The target is the bacterial toxin HigB-2.

Target sequence: MITVAETAEYFRRARKLMSEEECAGLIAYLAAHPMAGDLIEGTGGLRKLRWARDGRGKSGGVRVIYFFYNEGLPLYLLTLYGKNQRENLSAAERNALAGLVNLLIRSAQK

Starting binder: NAPTVEELEEIMKEVYPKFKEEKGADVKGLSPLEEAAAFAQFAAEYYKREGDETLSAFFSMLAGVLEAAGGGEPFLRLMREILN

Predicted structure:
Amino acid sequence: MITVAETAEYFRRARKLMSEEECAGLIAYLAAHPMAGDLIEGTGGLRKLRWARDGRGKSGGVRVIYFFYNEGLPLYLLTLYGKNQRENLSAAERNALAGLVNLLIRSAQK
Amino acid sequence: NAPTVEELEEIMKEVYPKFKEEKGADVKGLSPLEEAAAFAQFAAEYYKREGDETLSAFFSMLAGVLEAAGGGEPFLRLMREILN
């Protein structure tokens, strides 16, 4: 069983873009399919998942940034953005997320 | 470039005393997890003022993970090992 943890950043953005039912559906989907998202090169294991919103088709979806290492850590929903907001993370955001991933991996090691 | 774990550990050790000096009274009575989140928020603002966008974003995200339901404990444990 995979625990899903929503960061404050993710939670805040998700509520602007999705209903509670859509948020719960995304959580359930990733808990069942933790590797569904595409790996983001150079980040140590971050993944990006395109997620459709109710009744909007794929053009109205969101991009979810998350990290899954193994069942020893929660799956972390780190941030998301709508298609109309932007396509990519900034260099600072990528580097910050990669640093966070480095800490997560360290925390999982003995 | 992404910061290494070693760089982050050194940075936390440098900033934590400043946090305790400036915010110690304000965080009295908080749980360890709440205090760790407050520290991360302080560090995010500290590096924002220093003009370091990467470290500012990192600590803002760390605060968010520490505030996440069920997500903060691995980070808290690591931070306690770093900071004693």
């Amino acid at each position: 069983m995979i625990t899903v943890a929503e960061t404050a950043e993710y939670f805040r953005r998700a509520r602007k873009l999705m209903s509670e039912e859509e948020c719960a559906g995304l959580i359930a989907y990733l808990a069942a399919h933790p590797m569904a998202g595409d790996l983001i090169e150079g980040t140590g294991g971050l993944r990006k998942l395109r997620w459709a919103r109710d009744g909007r088709g794929k053009s109205g979806g969101v991009r979810v940034i998350y990290f899954f290492y193994n069942e020893g850590l929660p799956l972390y929903l780190l941030t998301l953005y709508g298609k109309n907001q932007r396509e990519n993370l900034s260099a600072a955001e990528r580097n910050a997320l990669a640093g966070l991933v480095n800490l997560l991996i360290r925390s999982a090691q003995k | 470039n992404a910061p290494t774990v070693e760089e982050l550990e050194e940075i936390m050790k440098e900033v934590y005393p400043k946090f305790k000096e400036e915010k110690g009274a304000d965080v009295k009575g908080l749980s360890p997890l709440e205090e760790a989140a407050a520290f991360a928020q302080f560090a995010a603002e500290y590096y924002k003022r220093e003009g370091d966008e990467t470290l500012s974003a990192f600590f803002s995200m760390l605060a968010g993970v520490l505030e996440a339901a069920g997500g903060g404990e691995p980070f808290l444990r690591l931070m306690r090992e770093i900071l004693n």

All structures here are computer models, and the effects on binding are predicted from them rather than measured.

## Mutant 1: Pro74

If you change the binder's proline 74 to alanine, predicted binding drops sharply. The proline, in helix 4, rests against target Leu73, whereas alanine only grazes target Ser107. Binder Phe75 also leaves target Tyr76, and the salt bridge from binder Glu6 to target Arg106 breaks.

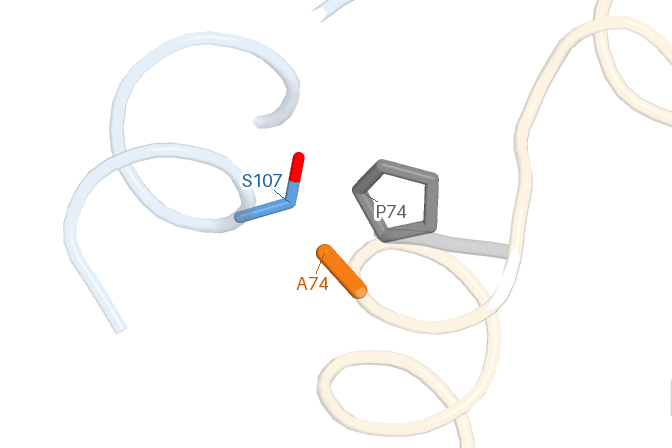
Proline 74 to alanine near target Ser107, with the old binder overlaid on the new pose: old side chain gray, new orange, target blue. In every panel, a dashed line is a polar contact in that particular model; a bond that most other predictions lack is treated as absent in the text.

## Mutant 2: Pro74

Relative to the baseline, still the starting binder, proline 74 to isoleucine greatly weakens the modelled association. Isoleucine keeps target Leu73 and adds Ser107, but binder Leu62 loses target Leu100, and binder Glu6 and Leu78 lose target Arg106. Hydrophobic bulk alone apparently cannot replace the ring.

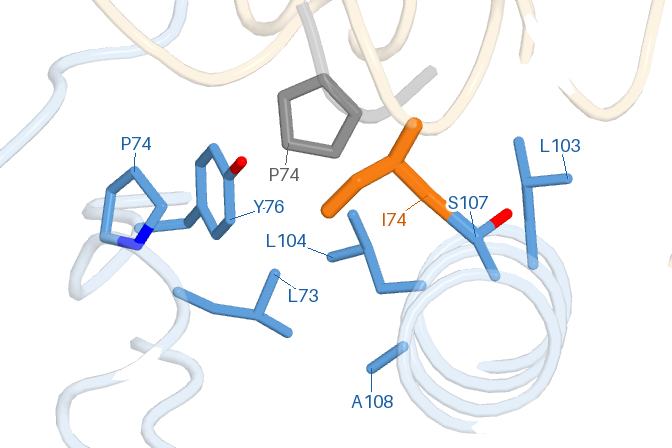
Proline 74 to isoleucine among target Leu73, Tyr76, Leu104 and Ser107.

## Mutant 3: Gly70

Swap glycine 70 to arginine and you get a much weaker predicted binder. This loop glycine just brushes the target's Pro74. The mutant cannot be placed reliably on the target, so there are no contacts to explain the loss.

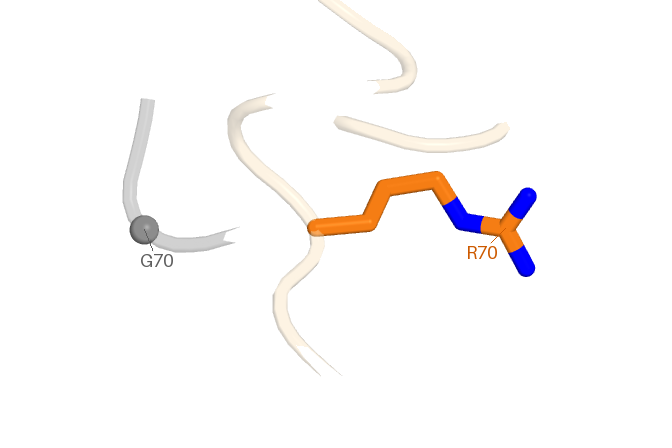
Glycine 70 to arginine, overlaid on the baseline pose, with no target residue near enough to draw.

## Mutant 4: Phe75

If you change phenylalanine 75 to tryptophan, computed binding falls a long way. From helix 4, phenylalanine sits against target Tyr76, Leu100, Leu103 and Leu104. Tryptophan keeps the leucines but loses the tyrosine, and the binder's Glu6 salt bridge goes too. The larger ring seems to fit poorly in this background.

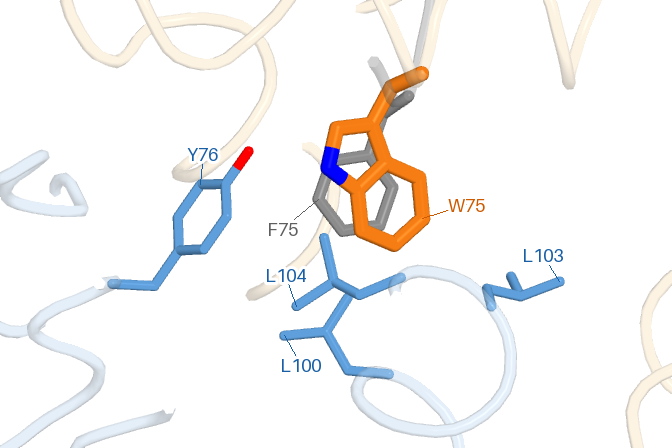
Phenylalanine 75 to tryptophan beside target Tyr76, Leu100, Leu103 and Leu104.

## Mutant 5: Leu62

Against the baseline, leucine 62 to proline severely weakens the predicted association. The leucine lies within helix 3 and meets target Leu100. The mutant has no trustworthy bound model, but proline lacks the amide hydrogen a helix needs and probably distorts this one.

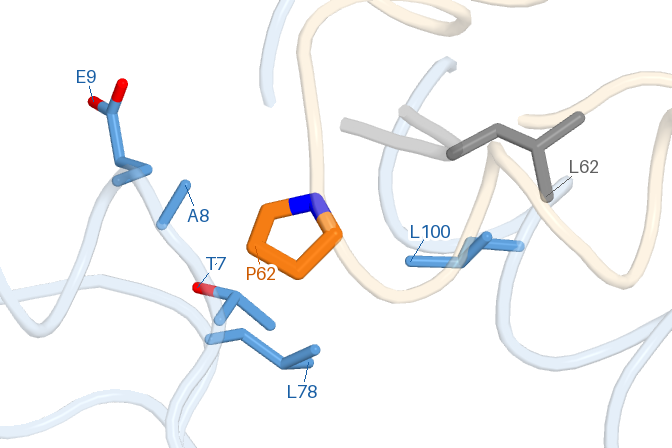
Leucine 62 to proline, overlaid on the baseline pose, near target Thr7, Glu9 and Leu100.

## Mutant 6: Pro74

Swap proline 74 to asparagine and the binder is predicted to end up far weaker. Like alanine, asparagine gives up target Leu73 for a glancing touch on Ser107, and binder Glu6 and Phe75 lose target Arg106 and Tyr76, respectively. With small, branched and polar replacements all costly, proline's shape or backbone restraint seems to matter.

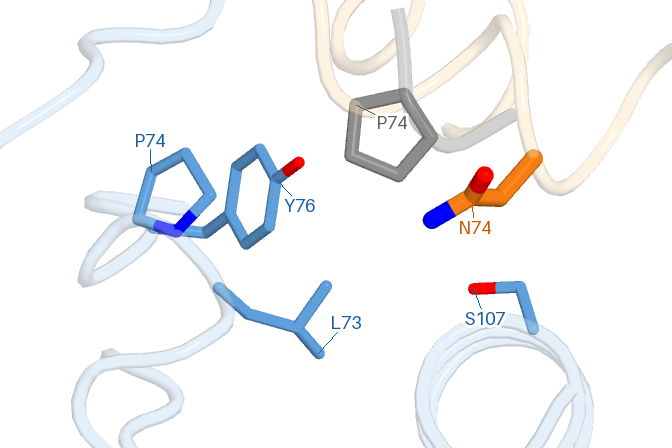
Proline 74 to asparagine near target Leu73, Tyr76 and Ser107.

## Mutant 7: Leu78

If you change the binder's leucine 78 to valine, predicted binding goes up, and this mutant becomes the baseline. Both side chains reach from helix 4 to target Leu103, Arg106 and Ser107. Binder Pro74 now also meets target Leu104, and binder Arg77 hydrogen-bonds to the backbone of target Ser107, suggesting that the shorter side chain lets the helix settle closer.

Helix 1 gives some ground: binder Val5 loses target Leu103, binder Leu8 loses target Gly99, and the Glu6 salt bridge breaks. That bridge therefore looks dispensable.

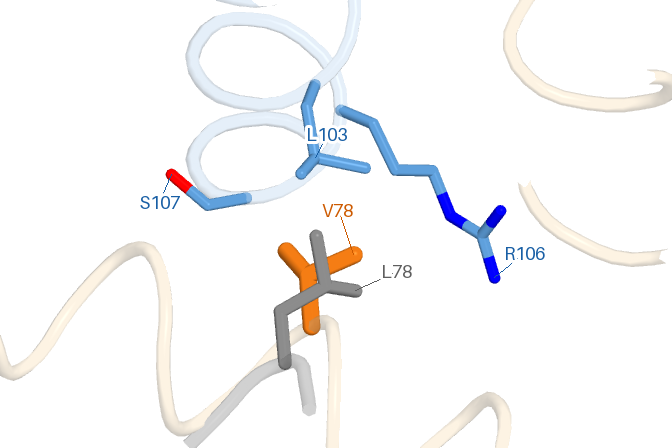
Leucine 78 to valine beside target Leu103, Arg106 and Ser107.

## Mutant 8: Ala69

Relative to the new baseline, alanine 69 to proline strengthens the modelled association, so it is carried forward with Val78. This loop alanine skims target Ala5, and proline skims both Ala5 and the target's Glu6. Such light contacts hardly explain the gain; proline may instead stiffen the loop in a useful conformation.

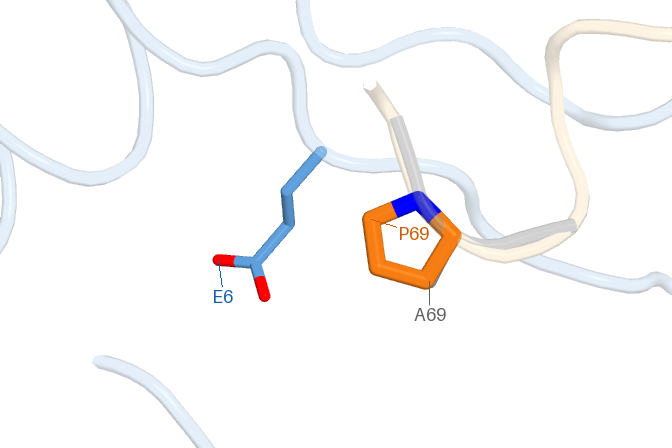
Alanine 69 to proline near target Glu6.

## Mutant 9: Glu67

Swap glutamate 67 to alanine and the mutant is expected to bind much like the baseline, which stays in place. The glutamate, on helix 3, only grazes target Ala8, and alanine makes no lasting contact. There seems to be little here to lose.

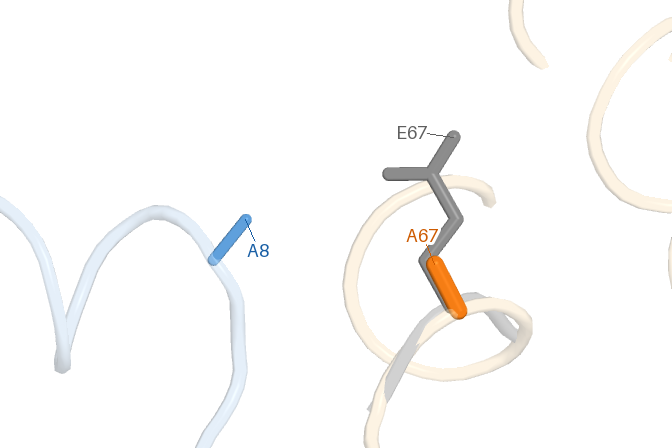
Glutamate 67 to alanine near target Ala8.

## Mutant 10: Ala2

If you change alanine 2 to glutamine, predicted binding stays about level, and alanine remains. Both residues lie against target Asn95 and Ala98, while glutamine adds hydrogen bonds to target Asn102 and the backbone of Gly42. On a terminal loop, those bonds may only repay the cost of ordering and desolvating the side chain.

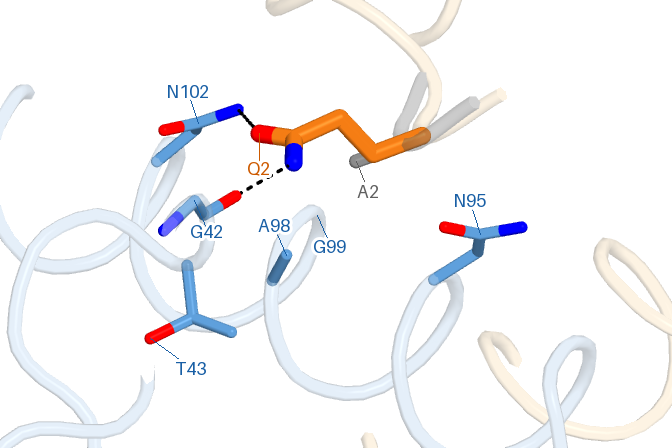
Alanine 2 to glutamine among target Gly42, Asn95, Ala98 and Asn102.

## Mutant 11: Phe75

Against a baseline carrying Val78 and Pro69, phenylalanine 75 to tryptophan leaves the computed association essentially unaltered and is not kept. Tryptophan loses target Leu103 but holds Tyr76, Leu100 and Leu104, and hydrogen-bonds to the tyrosine. Elsewhere contacts are traded: binder Ala68 gains target Ala5, for instance, while binder Pro3 loses its bond to target Asn102. The same swap was very costly in the starting binder, so its effect appears to depend on its neighbours.

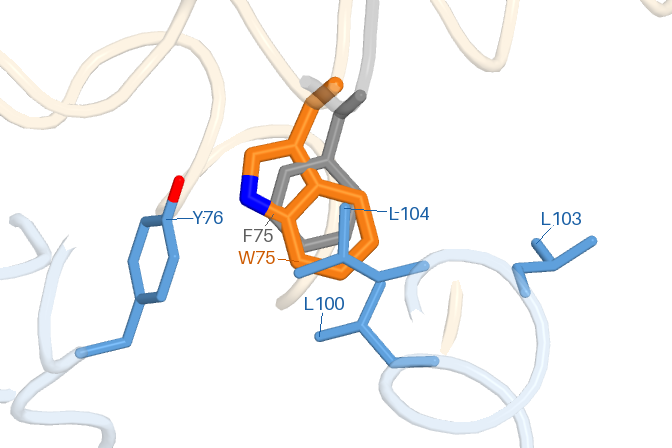
Phenylalanine 75 to tryptophan among target Tyr76, Leu100, Leu103 and Leu104.

## Mutant 12: Ala57

Swap alanine 57 to tyrosine and you get a stronger predicted binder, which becomes the baseline. From helix 3, alanine scarcely reaches target Ala96. Tyrosine lies against target Glu9, Glu93, Ala96 and Leu97 and hydrogen-bonds to Glu9. A ring with a polar tip plausibly suits this underfilled patch of hydrophobic and acidic residues.

Binder Met61 meanwhile exchanges target Glu93 and Ala96 for Thr7, and binder Thr54 and Leu8 pick up target Ala96 and Gly99, respectively.

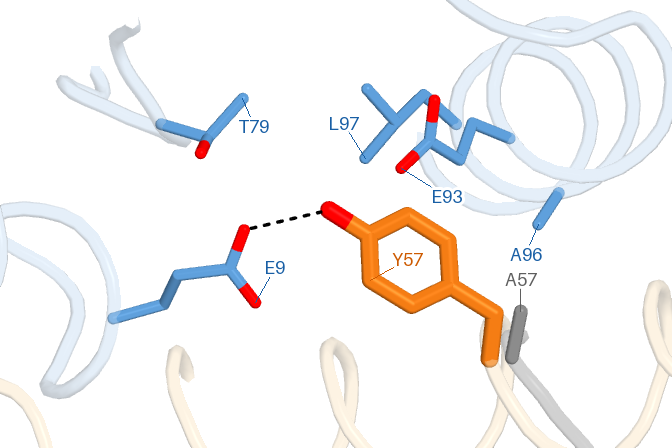
Alanine 57 to tyrosine among target Glu9, Glu93, Ala96 and Leu97.

## Mutant 13: Pro74

If you change proline 74 to asparagine in this baseline, predicted binding goes down, so proline stays. Asparagine holds target Leu73 but loses Leu104, although binder Val65 gains target Thr7. Again the rigid, nonpolar ring seems the better match for these leucines.

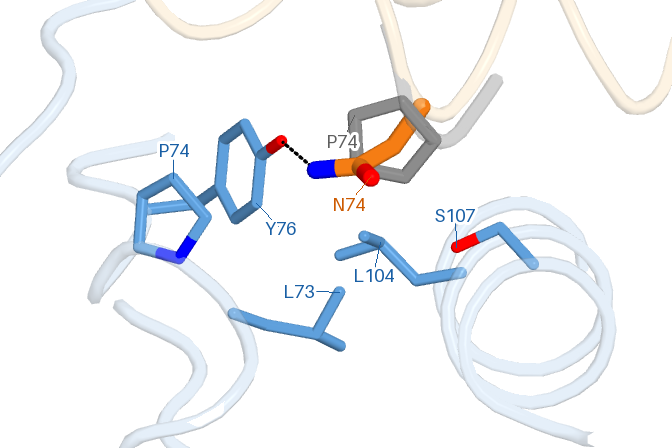
Proline 74 to asparagine beside target Leu73, Tyr76, Leu104 and Ser107.

## Mutant 14: Val5

Relative to the baseline, valine 5 to alanine makes no clear difference to the modelled association and is set aside. Either residue reaches target Asn102 and Arg106 from helix 1, so valine's extra methyl groups appear to add little.

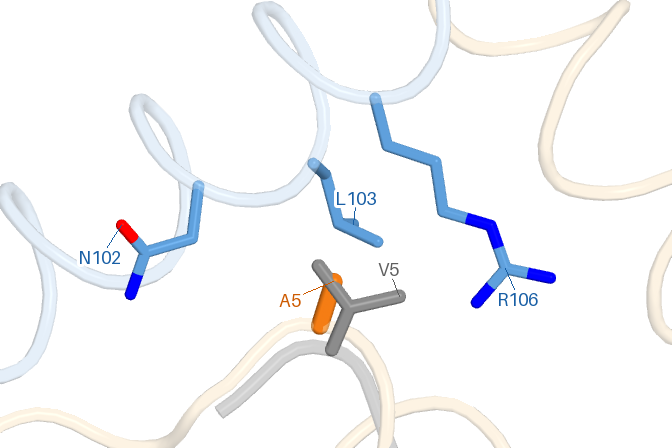
Valine 5 to alanine near target Asn102, Leu103 and Arg106.

## Mutant 15: Gly70

Swap glycine 70 to methionine and predicted binding ends up much the same, so glycine is retained. Glycine brushes the target's Thr3 and Pro74, while methionine settles against Thr3. A long side chain evidently can fit in this loop; the earlier loss with arginine might reflect its charge or the different background.

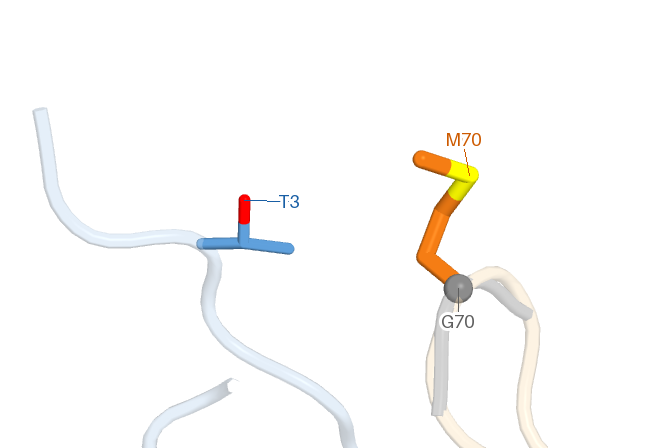
Glycine 70 to methionine beside target Thr3.

## Mutant 16: Glu53

If you change glutamate 53 to lysine, computed binding stays put, as does the baseline. Both side chains, on helix 3, make only marginal contact with target Ala92. The charge reversal probably goes unnoticed because neither has a charged partner on the target.

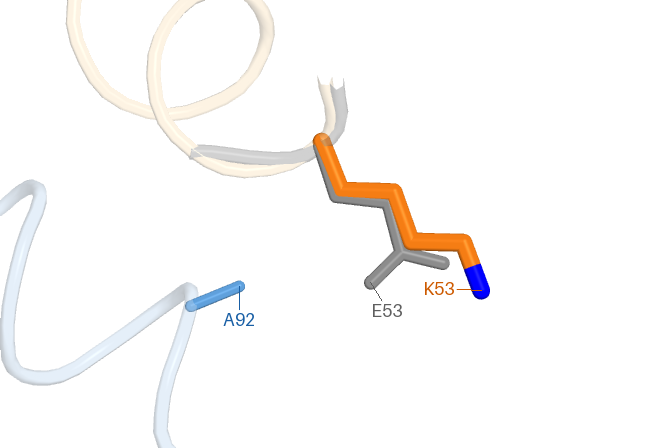
Glutamate 53 to lysine near target Ala92.

## Mutant 17: Asn1

Compared with the baseline, asparagine 1 to glutamine leaves the predicted association about the same and is not adopted. Either amide just grazes target Asn95 from the binder's tip. A new contact between binder Val5 and target Leu103 brings no evident benefit.

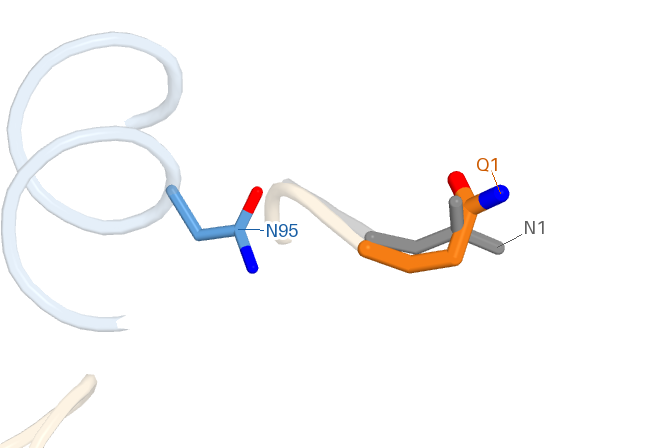
Asparagine 1 to glutamine near target Asn95.

## Mutant 18: Thr54

Swap threonine 54 to leucine and the mutant is expected to bind like the baseline, so threonine stays. Both meet target Asn95 and Ala96 from helix 3, suggesting that this site accepts polar and nonpolar side chains alike. Binder Val5, Leu8 and Phe58 all gain target Leu103, without apparent reward.

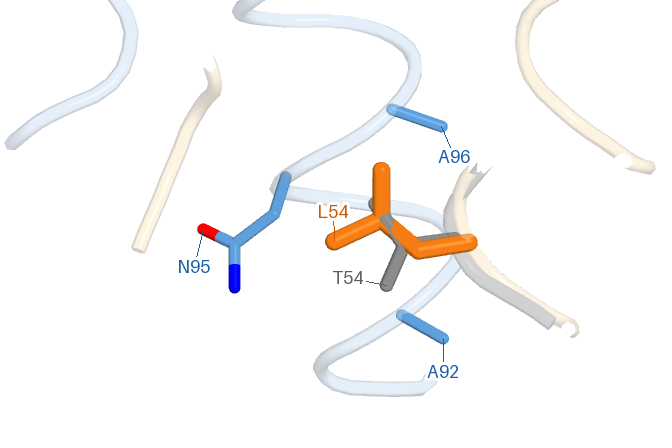
Threonine 54 to leucine beside target Ala92, Asn95 and Ala96.

## What HigB-2 wants from a binder

The best design in the series combines leucine 78 to valine, alanine 69 to proline and alanine 57 to tyrosine. Its interface is confidently modelled, and it is predicted to bind far better than the starting binder.

Final binder: NAPTVEELEEIMKEVYPKFKEEKGADVKGLSPLEEAAAFAQFAAEYYKREGDETLSYFFSMLAGVLEAPGGGEPFLRVMREILN

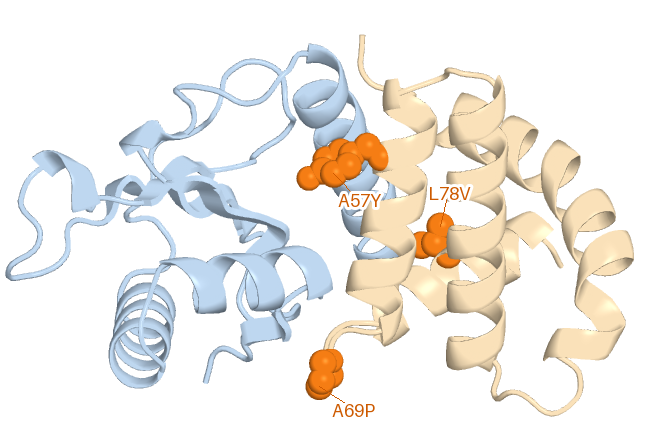
The final complex, with the target pale blue, the binder pale orange, and the swapped side chains Tyr57, Pro69 and Val78 as orange spheres.

The predictions favor a largely hydrophobic face on binder helices 3 and 4, covering the target helix from Glu93 to Ser107 and the nearby Leu73 and Tyr76. On helix 3, that means nonpolar Phe58, Met61, Leu62 and Val65, with a tyrosine at 57 to reach target Glu9. On helix 4, it means proline at 74, an aromatic at 75, where phenylalanine is the safer choice, and a compact valine at 78. Binder Arg77 and Glu81 add polar links to target Ser107 and Arg106. The connecting loop does better with proline at 69, and its Gly71 backbone hydrogen-bonds to target Tyr76.

The swaps tried at binder positions 1, 2, 5, 53, 54 and 67 make little predicted difference, even when they add contacts. The models argue against replacing binder Pro74, putting proline into helix 3 at 62 and, at least in the starting background, placing arginine at 70 or tryptophan at 75.